Researcher: The target is a cyanovirin-N-like protein from Dothideomycetes: MSFSKSSHTIALSSDSFLSAKCRTCGGEWQDSSVRLNDFLGNEDGAFQLGDRDFSLTAKDAAIEQTEDCCVLKACLRKRDGSWQEASVELDAFISNQDGELCL

The starting binder is a nanobody, numbered sequentially along its chain: QVQLQESGGGLVQPGGSLRLSCAASGSTSGLNVMGWYRQTPGNQRELVATISNVGLINYADSLKGRFTISRENAENTVYLQMNSLKPEDTAIYYCKYVGFLSAREWDDYWGQGTQVTVSS

Structure prediction before any mutation:
């Protein structure tokens, strides 16, 4: 279920598009993208898998890649109007399947 | 098709505890989110808690600390431990299962609901 160790040039654009150059089974590199708004939402200031459109109520969305992690971070708006820093580890549910980013 | 078996509801006094369980069976997906919603008459269902099979957990803010969701992945079973119950927790509690077909598409399933009543 991990994509980040077999991919490079990982980027977030338009606040919700995750793109990367993903290694194929043949050893080639293939451009791939997935729209995070299709499966991530904002539930009262936390990322919710199985919801949509988190970026519409987010600010400062960014990818932070470390040694073994690829983390989406953002400030998400709560129902009371305040903002909450939130993060989610994308490698937990996004994989590279033969050069394509998949859930 | 996914089938949900819910259990654990009932009548309890204020300050008491209950544990709900929900087991998913059938054609379950490799990535899924399960959880609990509750509903009182005349109101929309509200989130209680969710947990994915990859460990992502969410709670309604007002219920943190009193309610704990957990999961046994080998059995696709989720549990909701409800402590320090109050009369306002009285509701029908519904298990929900979200199974991902792709990044753009998932199927939702709802349980039949279980009544939790907190009353003297």
């Amino acid at each position: 279920m991990s994509f980040s160790k077999s991919s490079h040039t990982i980027a977030l654009s338009s606040d919700s598009f995750l793109s990367a150059k993903c290694r194929t089974c043949g050893g080639e590199w293939q451009d791939s993208s997935v729209r995070l708004n299709d499966f991530l939402g904002n539930e009262d200031g936390a990322f919710q898998l199985g919801d949509r459109d988190f970026s519409l109520t987010a600010k400062d969305a960014a990818i932070e890649q470390t040694e073994d992690c690829c983390v989406l971070k953002a400030c998400l708006r709560k129902r009371d109007g305040s903002w909450q820093e939130a993060s989610v580890e994308l490698d937990a549910f996004i994989s590279n399947q033969d050069g394509e980013l998949c859930l | 098709q996914v089938q949900l078996q819910e259990s654990g509801g009932g009548l309890v006094q204020p300050g008491g505890s209950l544990r709900l369980s929900c087991a998913a069976s059938g054609s379950t997906s490799g990535l899924n989110v399960m959880g609990w919603y509750r509903q009182t008459p005349g109101n929309q269902r509200e989130l209680v808690a969710t947990i994915s099979n990859v460990g992502l957990i969410n709670y309604a803010d007002s219920l943190k600390g009193r309610f704990t969701i957990s999961r046994e992945n080998a059995e696709n079973t989720v549990y909701l431990q409800m402590n320090s119950l109050k009369p306002e927790d009285t509701a029908i509690y519904y298990c929900k299962y979200v199974g991902f077909l792709s990044a753009r598409e998932w199927d939702d399933y709802w349980g039949q609901g279980t009544q939790v009543t907190v009353s003297s």

Where do they meet?

Modeller: The site has a hydrophobic patch formed by the target's F39, L49, V88, F93 and L103, bordered by polar residues such as D38, Q48 and R52. The nanobody reaches it with all three CDR loops and a little framework. Every structure and outcome here is a computed prediction, with no laboratory measurement behind it.

Researcher: In the first trial, does the nanobody bind better with S52V/S102Q?

Modeller: No, it is predicted to bind worse. In CDR2, V52 packs against the target's L49, which serine only grazed. In CDR3, Q102 gives up serine's faint touch on target L103. The binder's L56 also loses target V88, and its F100 and A103 lose target F39, which may outweigh the gain.

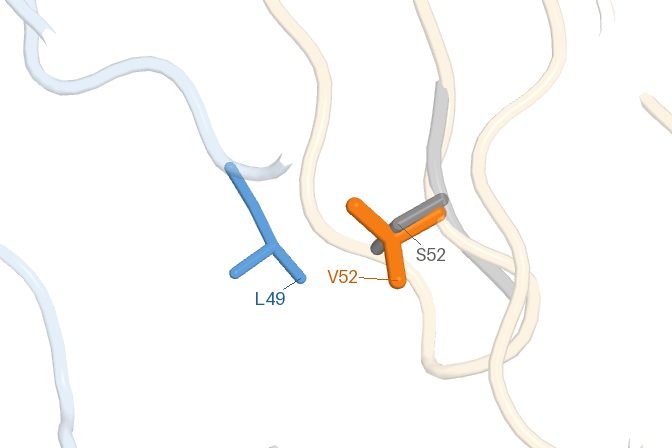
S52V beside target L49, with the old side chain gray, the new one orange and target residues blue. Only one of the repeated predictions is pictured each time, with dashes for its possible hydrogen bonds; some don't hold up in repeat predictions, and the text doesn't count them.

Researcher: Tighter or looser binding after F100K/W106Q?

Modeller: Much looser in the prediction, with no reliable pose. These CDR3 aromatics both covered the target's F39 and G50, with F100 also reaching target L49 and L103. Lysine and glutamine probably make poor partners for so greasy a surface, though their effects can't be separated.

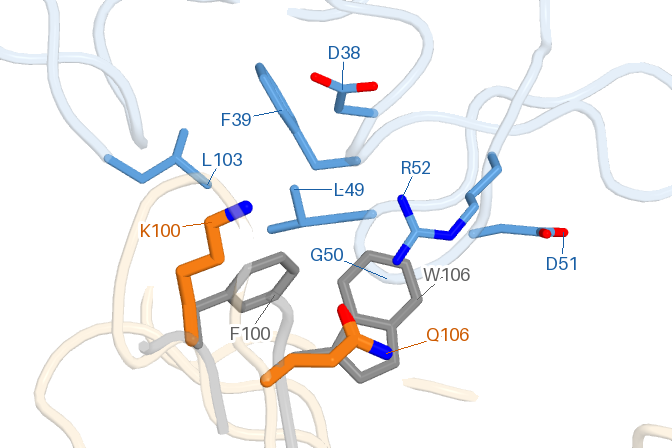
F100K/W106Q laid onto the earlier pose, near target F39, L49, G50 and R52.

Researcher: Does the A103W/W106L variant retain less affinity than the best design so far?

Modeller: No, it is expected to retain about the same. The binder's W103 keeps alanine's partners, target F39 and L103, and adds V34, R35 and D38. The smaller L106 holds target F39, G50 and R52 but lets go of D51, while the binder's V98 settles against target G50. The broader contact brings no net gain, so the starting design stays.

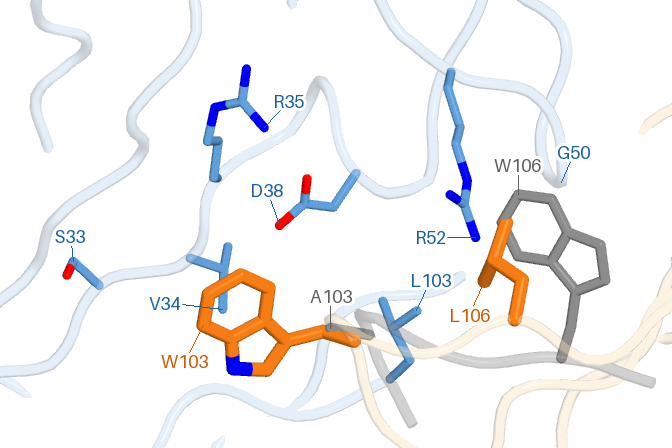
A103W/W106L among target V34, R35, D38, G50 and R52.

Researcher: Any binding benefit from L31I/V98T?

Modeller: None, the pair is a predicted liability. In CDR1, I31 keeps the target's F93 and L103 but loses L49. In CDR3, the more polar T98 drops valine's light touch on target G50. Both new residues branch close to the backbone, and the pair may simply cover the patch less well.

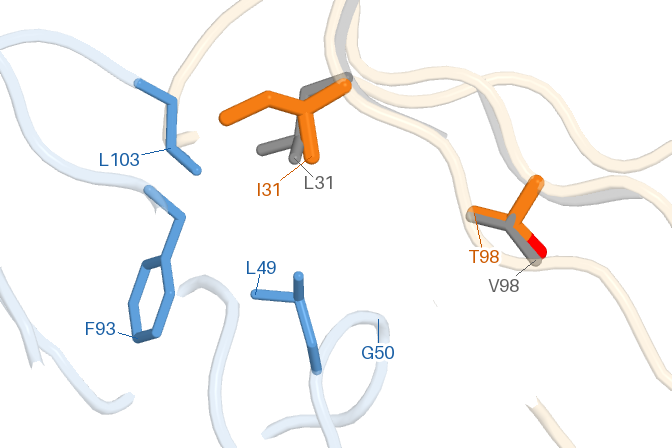
L31I/V98T with target L49, G50, F93 and L103.

Researcher: Is G30A/S102Y neutral as far as binding goes?

Modeller: No, it is modelled as strongly detrimental. Binder position 30, in CDR1, has no lasting target contact before or after, and Y102 finds none either. The binder's A103 slips off target L103, but the contacts hardly explain so large a drop.

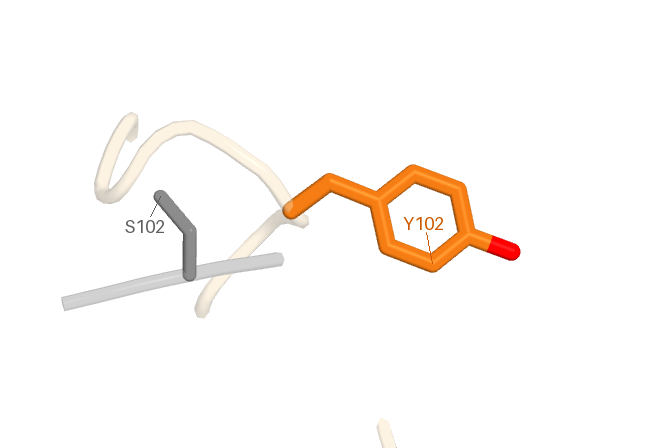
S102Y, with no target residue near enough to draw.

Researcher: Does it bind better with V54S/L56P?

Modeller: No, far worse by prediction, and the complex has no dependable pose. In CDR2, V54 rested on the target's M1 and A92, and L56 on its L49 and V88. Serine offers less nonpolar surface, while proline shortens the reach and constrains the backbone. Either could undermine this loop's fit.

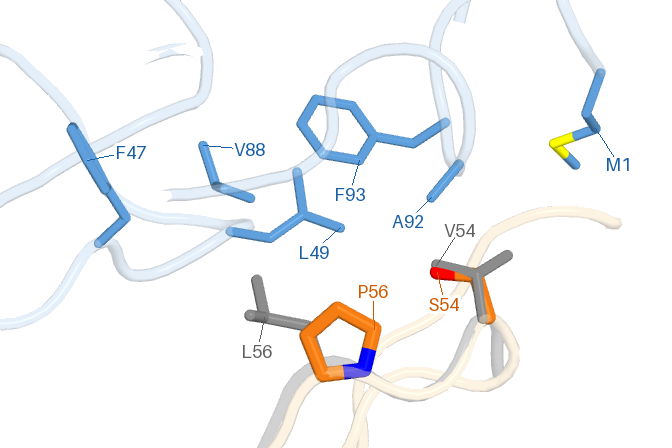
V54S/L56P laid onto the earlier pose, near target M1, L49, V88 and A92.

Researcher: Tighter or looser after G30S/L56I?

Modeller: Neither, really, in the model. The binder's S30 stays clear of the target, as glycine did. I56 keeps target L49 and V88 and adds F93, while the binder's T50 stops packing against target Q48. Another aliphatic side chain seems acceptable at 56, but neither mutation is kept.

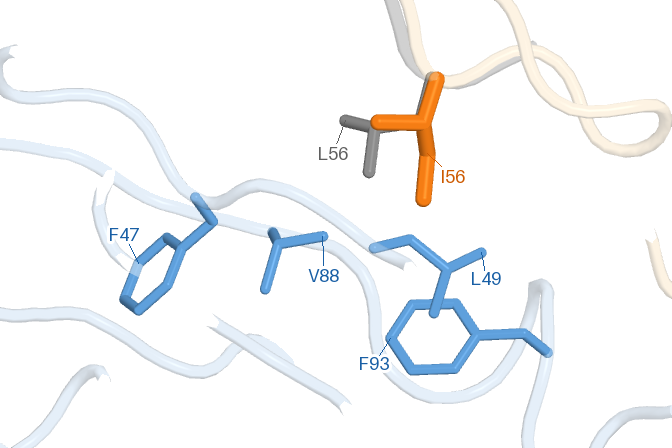
L56I against target F47, L49, V88 and F93.

Researcher: Does L31I/S52H retain less affinity?

Modeller: Yes, far less is predicted, and no pose can be trusted. The binder's L31 lay on target L49, F93 and L103, and its S52 just brushed L49. I31 still allowed a pose when paired with T98, so histidine crowding position 52 is a plausible but unproven cause.

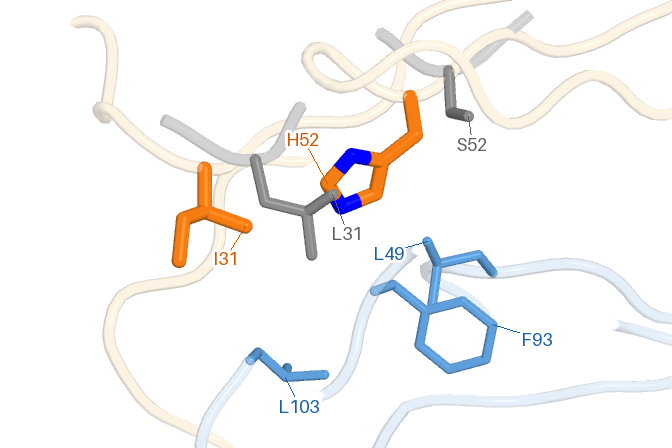
L31I/S52H with target L49, F93 and L103.

Researcher: Any benefit from A103L/R104Y?

Modeller: None, it is a large predicted liability. Leucine at binder position 103 adds target V34 and C102 to alanine's contacts. Y104 still leans on target D38, but arginine's salt bridge to it is gone, as is the backbone hydrogen bond to target R52. The binder's W106 gains target D38 while its F100 loses F39. Extra packing may not repay the lost polar bonds.

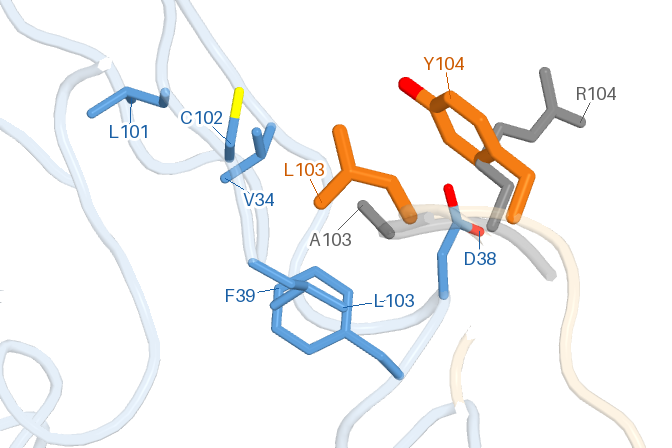
A103L/R104Y near target V34, D38, F39, C102 and L103.

Researcher: Is S102N/W106L neutral for binding?

Modeller: No, it is predicted to be beneficial, and it becomes the best design so far. N102 grazes target L103 just as serine did. L106 keeps tryptophan's partners, target F39, G50, D51 and R52, and the binder's V98 again packs against G50. Perhaps the smaller leucine lets CDR3 sit closer, though neither mutation is tested alone. The gain comes despite binder L31 losing target L49, L56 losing V88 and A103 losing F39.

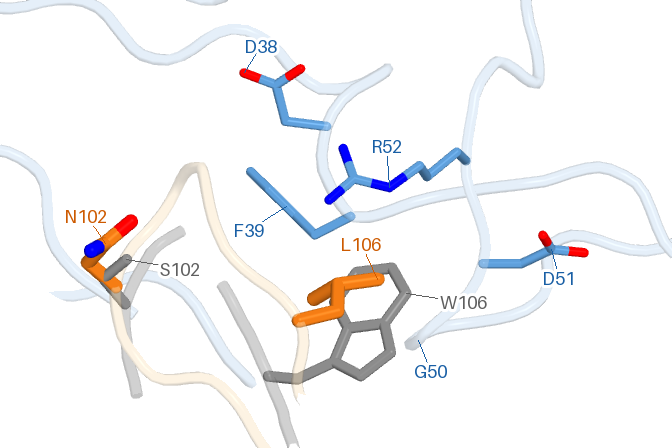
S102N/W106L with target D38, F39, G50, D51 and R52.

Researcher: With those carried forward, does it bind better with L56F/A103Q?

Modeller: No, modelled binding is worse. Leucine at binder position 56 now lies on target L49 and F93, and phenylalanine trades L49 for V88 and A92. Q103 only skims target C102 and L103, where alanine packed against L103. The binder's R104 also loses its backbone hydrogen bond to target R52, suggesting that CDR3 shifts.

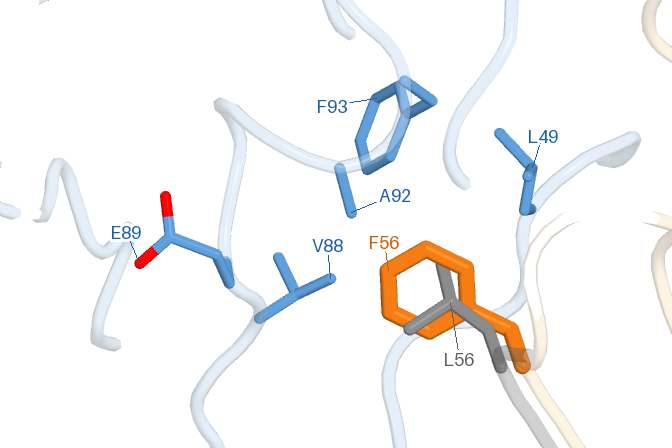
L56F among target L49, V88, A92 and F93.

Researcher: Tighter or looser after V33I/A103Y?

Modeller: Far looser, the model predicts, with no convincing pose. In CDR1, V33 sat against target L49, and the binder's A103 against target L103. Both replacements are larger, so crowding is possible. Yet tryptophan fitted at 103 in an earlier variant, so size there is an incomplete explanation.

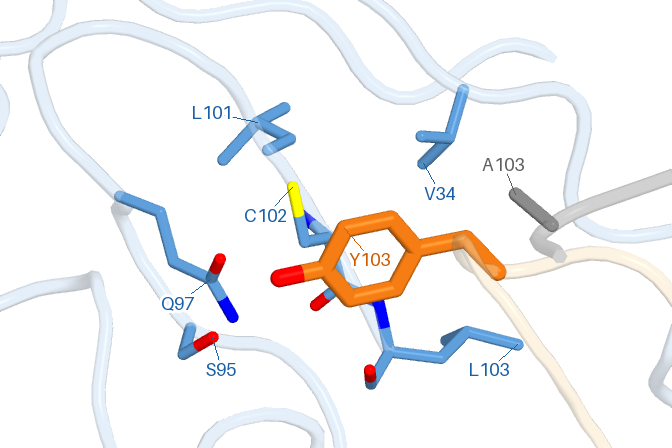
A103Y laid onto the earlier pose, near target V34, C102 and L103.

Researcher: Does T50H/L106W retain less affinity than the best design so far?

Modeller: Yes, much less is expected. In CDR2, H50 still touches the target's Q48 but lacks threonine's hydrogen bond, and the binder's N58 loses its own bond to Q48. The restored W106 meets the same target residues as leucine. Other packing reshuffles, with binder V98 leaving target G50 and A103 regaining F39. I suspect the broken bonds to Q48, although the reversion may contribute.

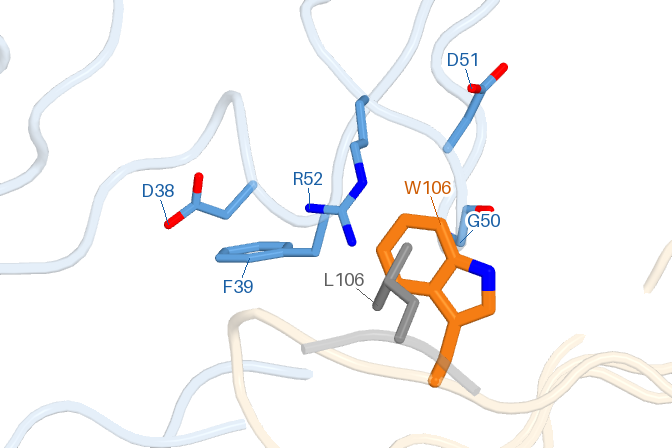
L106W with target D38, F39, G50, D51 and R52.

Researcher: Any benefit from N58F/V98I?

Modeller: None, it is computed to be a liability. In CDR2, N58 hydrogen-bonded to target Q48 and the backbone of F47. Phenylalanine can make neither bond and instead lies against target E43, A46 and Q48. The binder's T50 stops packing on Q48, while I98 keeps valine's contact with target G50. This edge probably prefers a hydrogen-bonding partner.

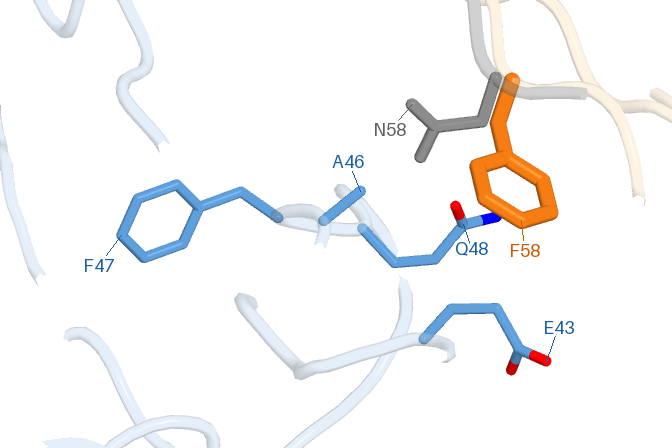
N58F beside target E43, A46, F47 and Q48.

Researcher: Is L31S/A103D neutral for binding?

Modeller: No, the prediction is severely detrimental. The binder's S31 loses target F93 and scarcely reaches L103, and its D103 only brushes target C102 and L103. Binder L56 regains target V88, but R104 loses its backbone bond to target R52. A hydroxyl and a negative charge are likely poor cover for this nonpolar patch.

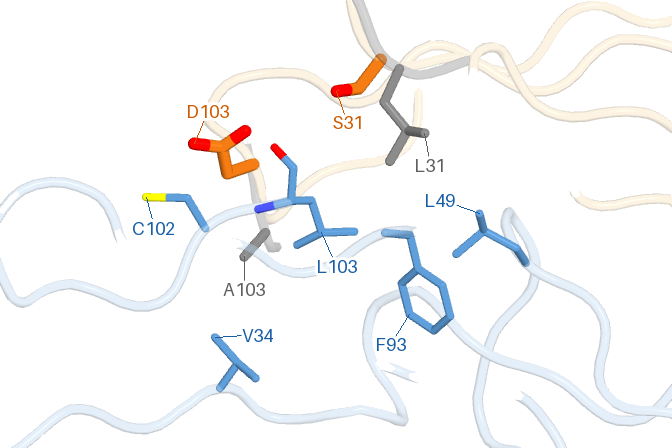
L31S/A103D near target V34, L49, F93, C102 and L103.

Researcher: Does it bind better with L31V/A103N?

Modeller: No, predicted binding is worse. The binder's V31 seems too short, merely grazing target L49, F93 and L103, and N103 has no stable contact. Binder L56 recovers target V88, but F100 comes off target L49 and G50. The backbone bond from binder R104 to target R52 disappears, as it did with glutamine or aspartate at 103.

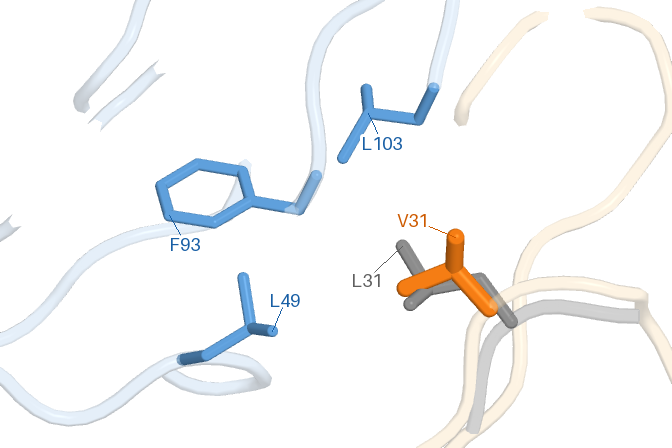
L31V facing target L49, F93 and L103.

Researcher: Tighter or looser after F100I/L101P?

Modeller: Tighter, by prediction, making this the best design so far. In CDR3, I100 keeps the target's L49 and G50 but gives up F39 and L103, and the binder's A103 also leaves target L103. Position 101 has no sustained contact as leucine or proline. Proline might stiffen the loop in a useful shape, but the contacts don't explain the gain, and neither mutation can take sole credit.

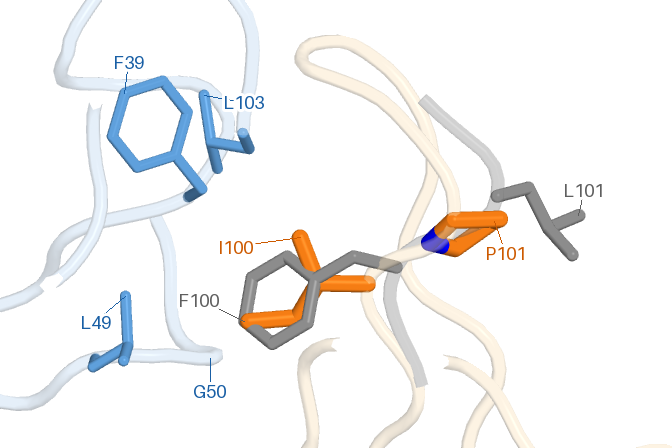
F100I/L101P with target F39, L49, G50 and L103.

Researcher: Which design comes out best overall?

Modeller: The one carrying F100I/L101P/S102N/W106L, all in CDR3. It has a confidently modelled interface and is predicted to bind far better than the start: QVQLQESGGGLVQPGGSLRLSCAASGSTSGLNVMGWYRQTPGNQRELVATISNVGLINYADSLKGRFTISRENAENTVYLQMNSLKPEDTAIYYCKYVGIPNARELDDYWGQGTQVTVSS

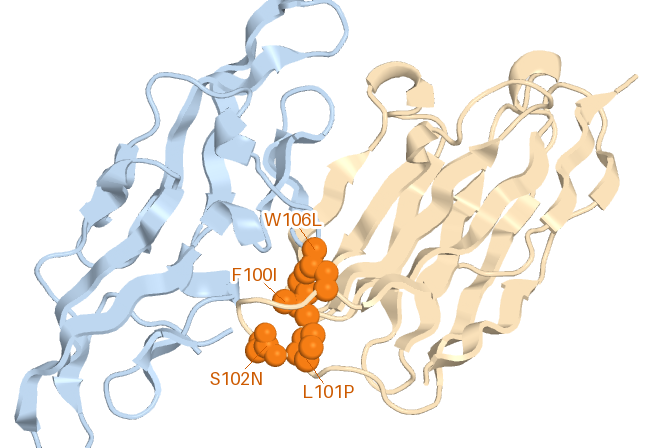
The final complex, with the target pale blue, the binder pale orange and side chains that differ from the start as orange spheres.

Researcher: So what does this target want from a binder?

Modeller: The predictions favor aliphatic side chains over its hydrophobic patch. Binder L31 covers target F93 and L103, V33 meets L49, and L56 spans L49, V88 and F93. In CDR3, V98 and I100 meet target G50, A103 rests on F39, and L106 lies across F39, G50, D51 and R52. The favored loop also carries P101 and N102, which make little or no contact.

Around the patch, they favor keeping the polar bonds: binder T50 and N58 to target Q48, N58 to the F47 backbone, and R104's backbone bond to target R52. In the framework, the binder's L47 packs against target E43 and its D61 forms a salt bridge with K78, though neither is varied.

They disfavor pairs of mutations that shorten L31, put polar residues at binder position 100 or 103, put proline at 56, or place rings at 50 and 58. Because the mutations come in pairs, each single-position preference is an inference. Added bulk and extra contacts are no dependable route to better predicted binding here.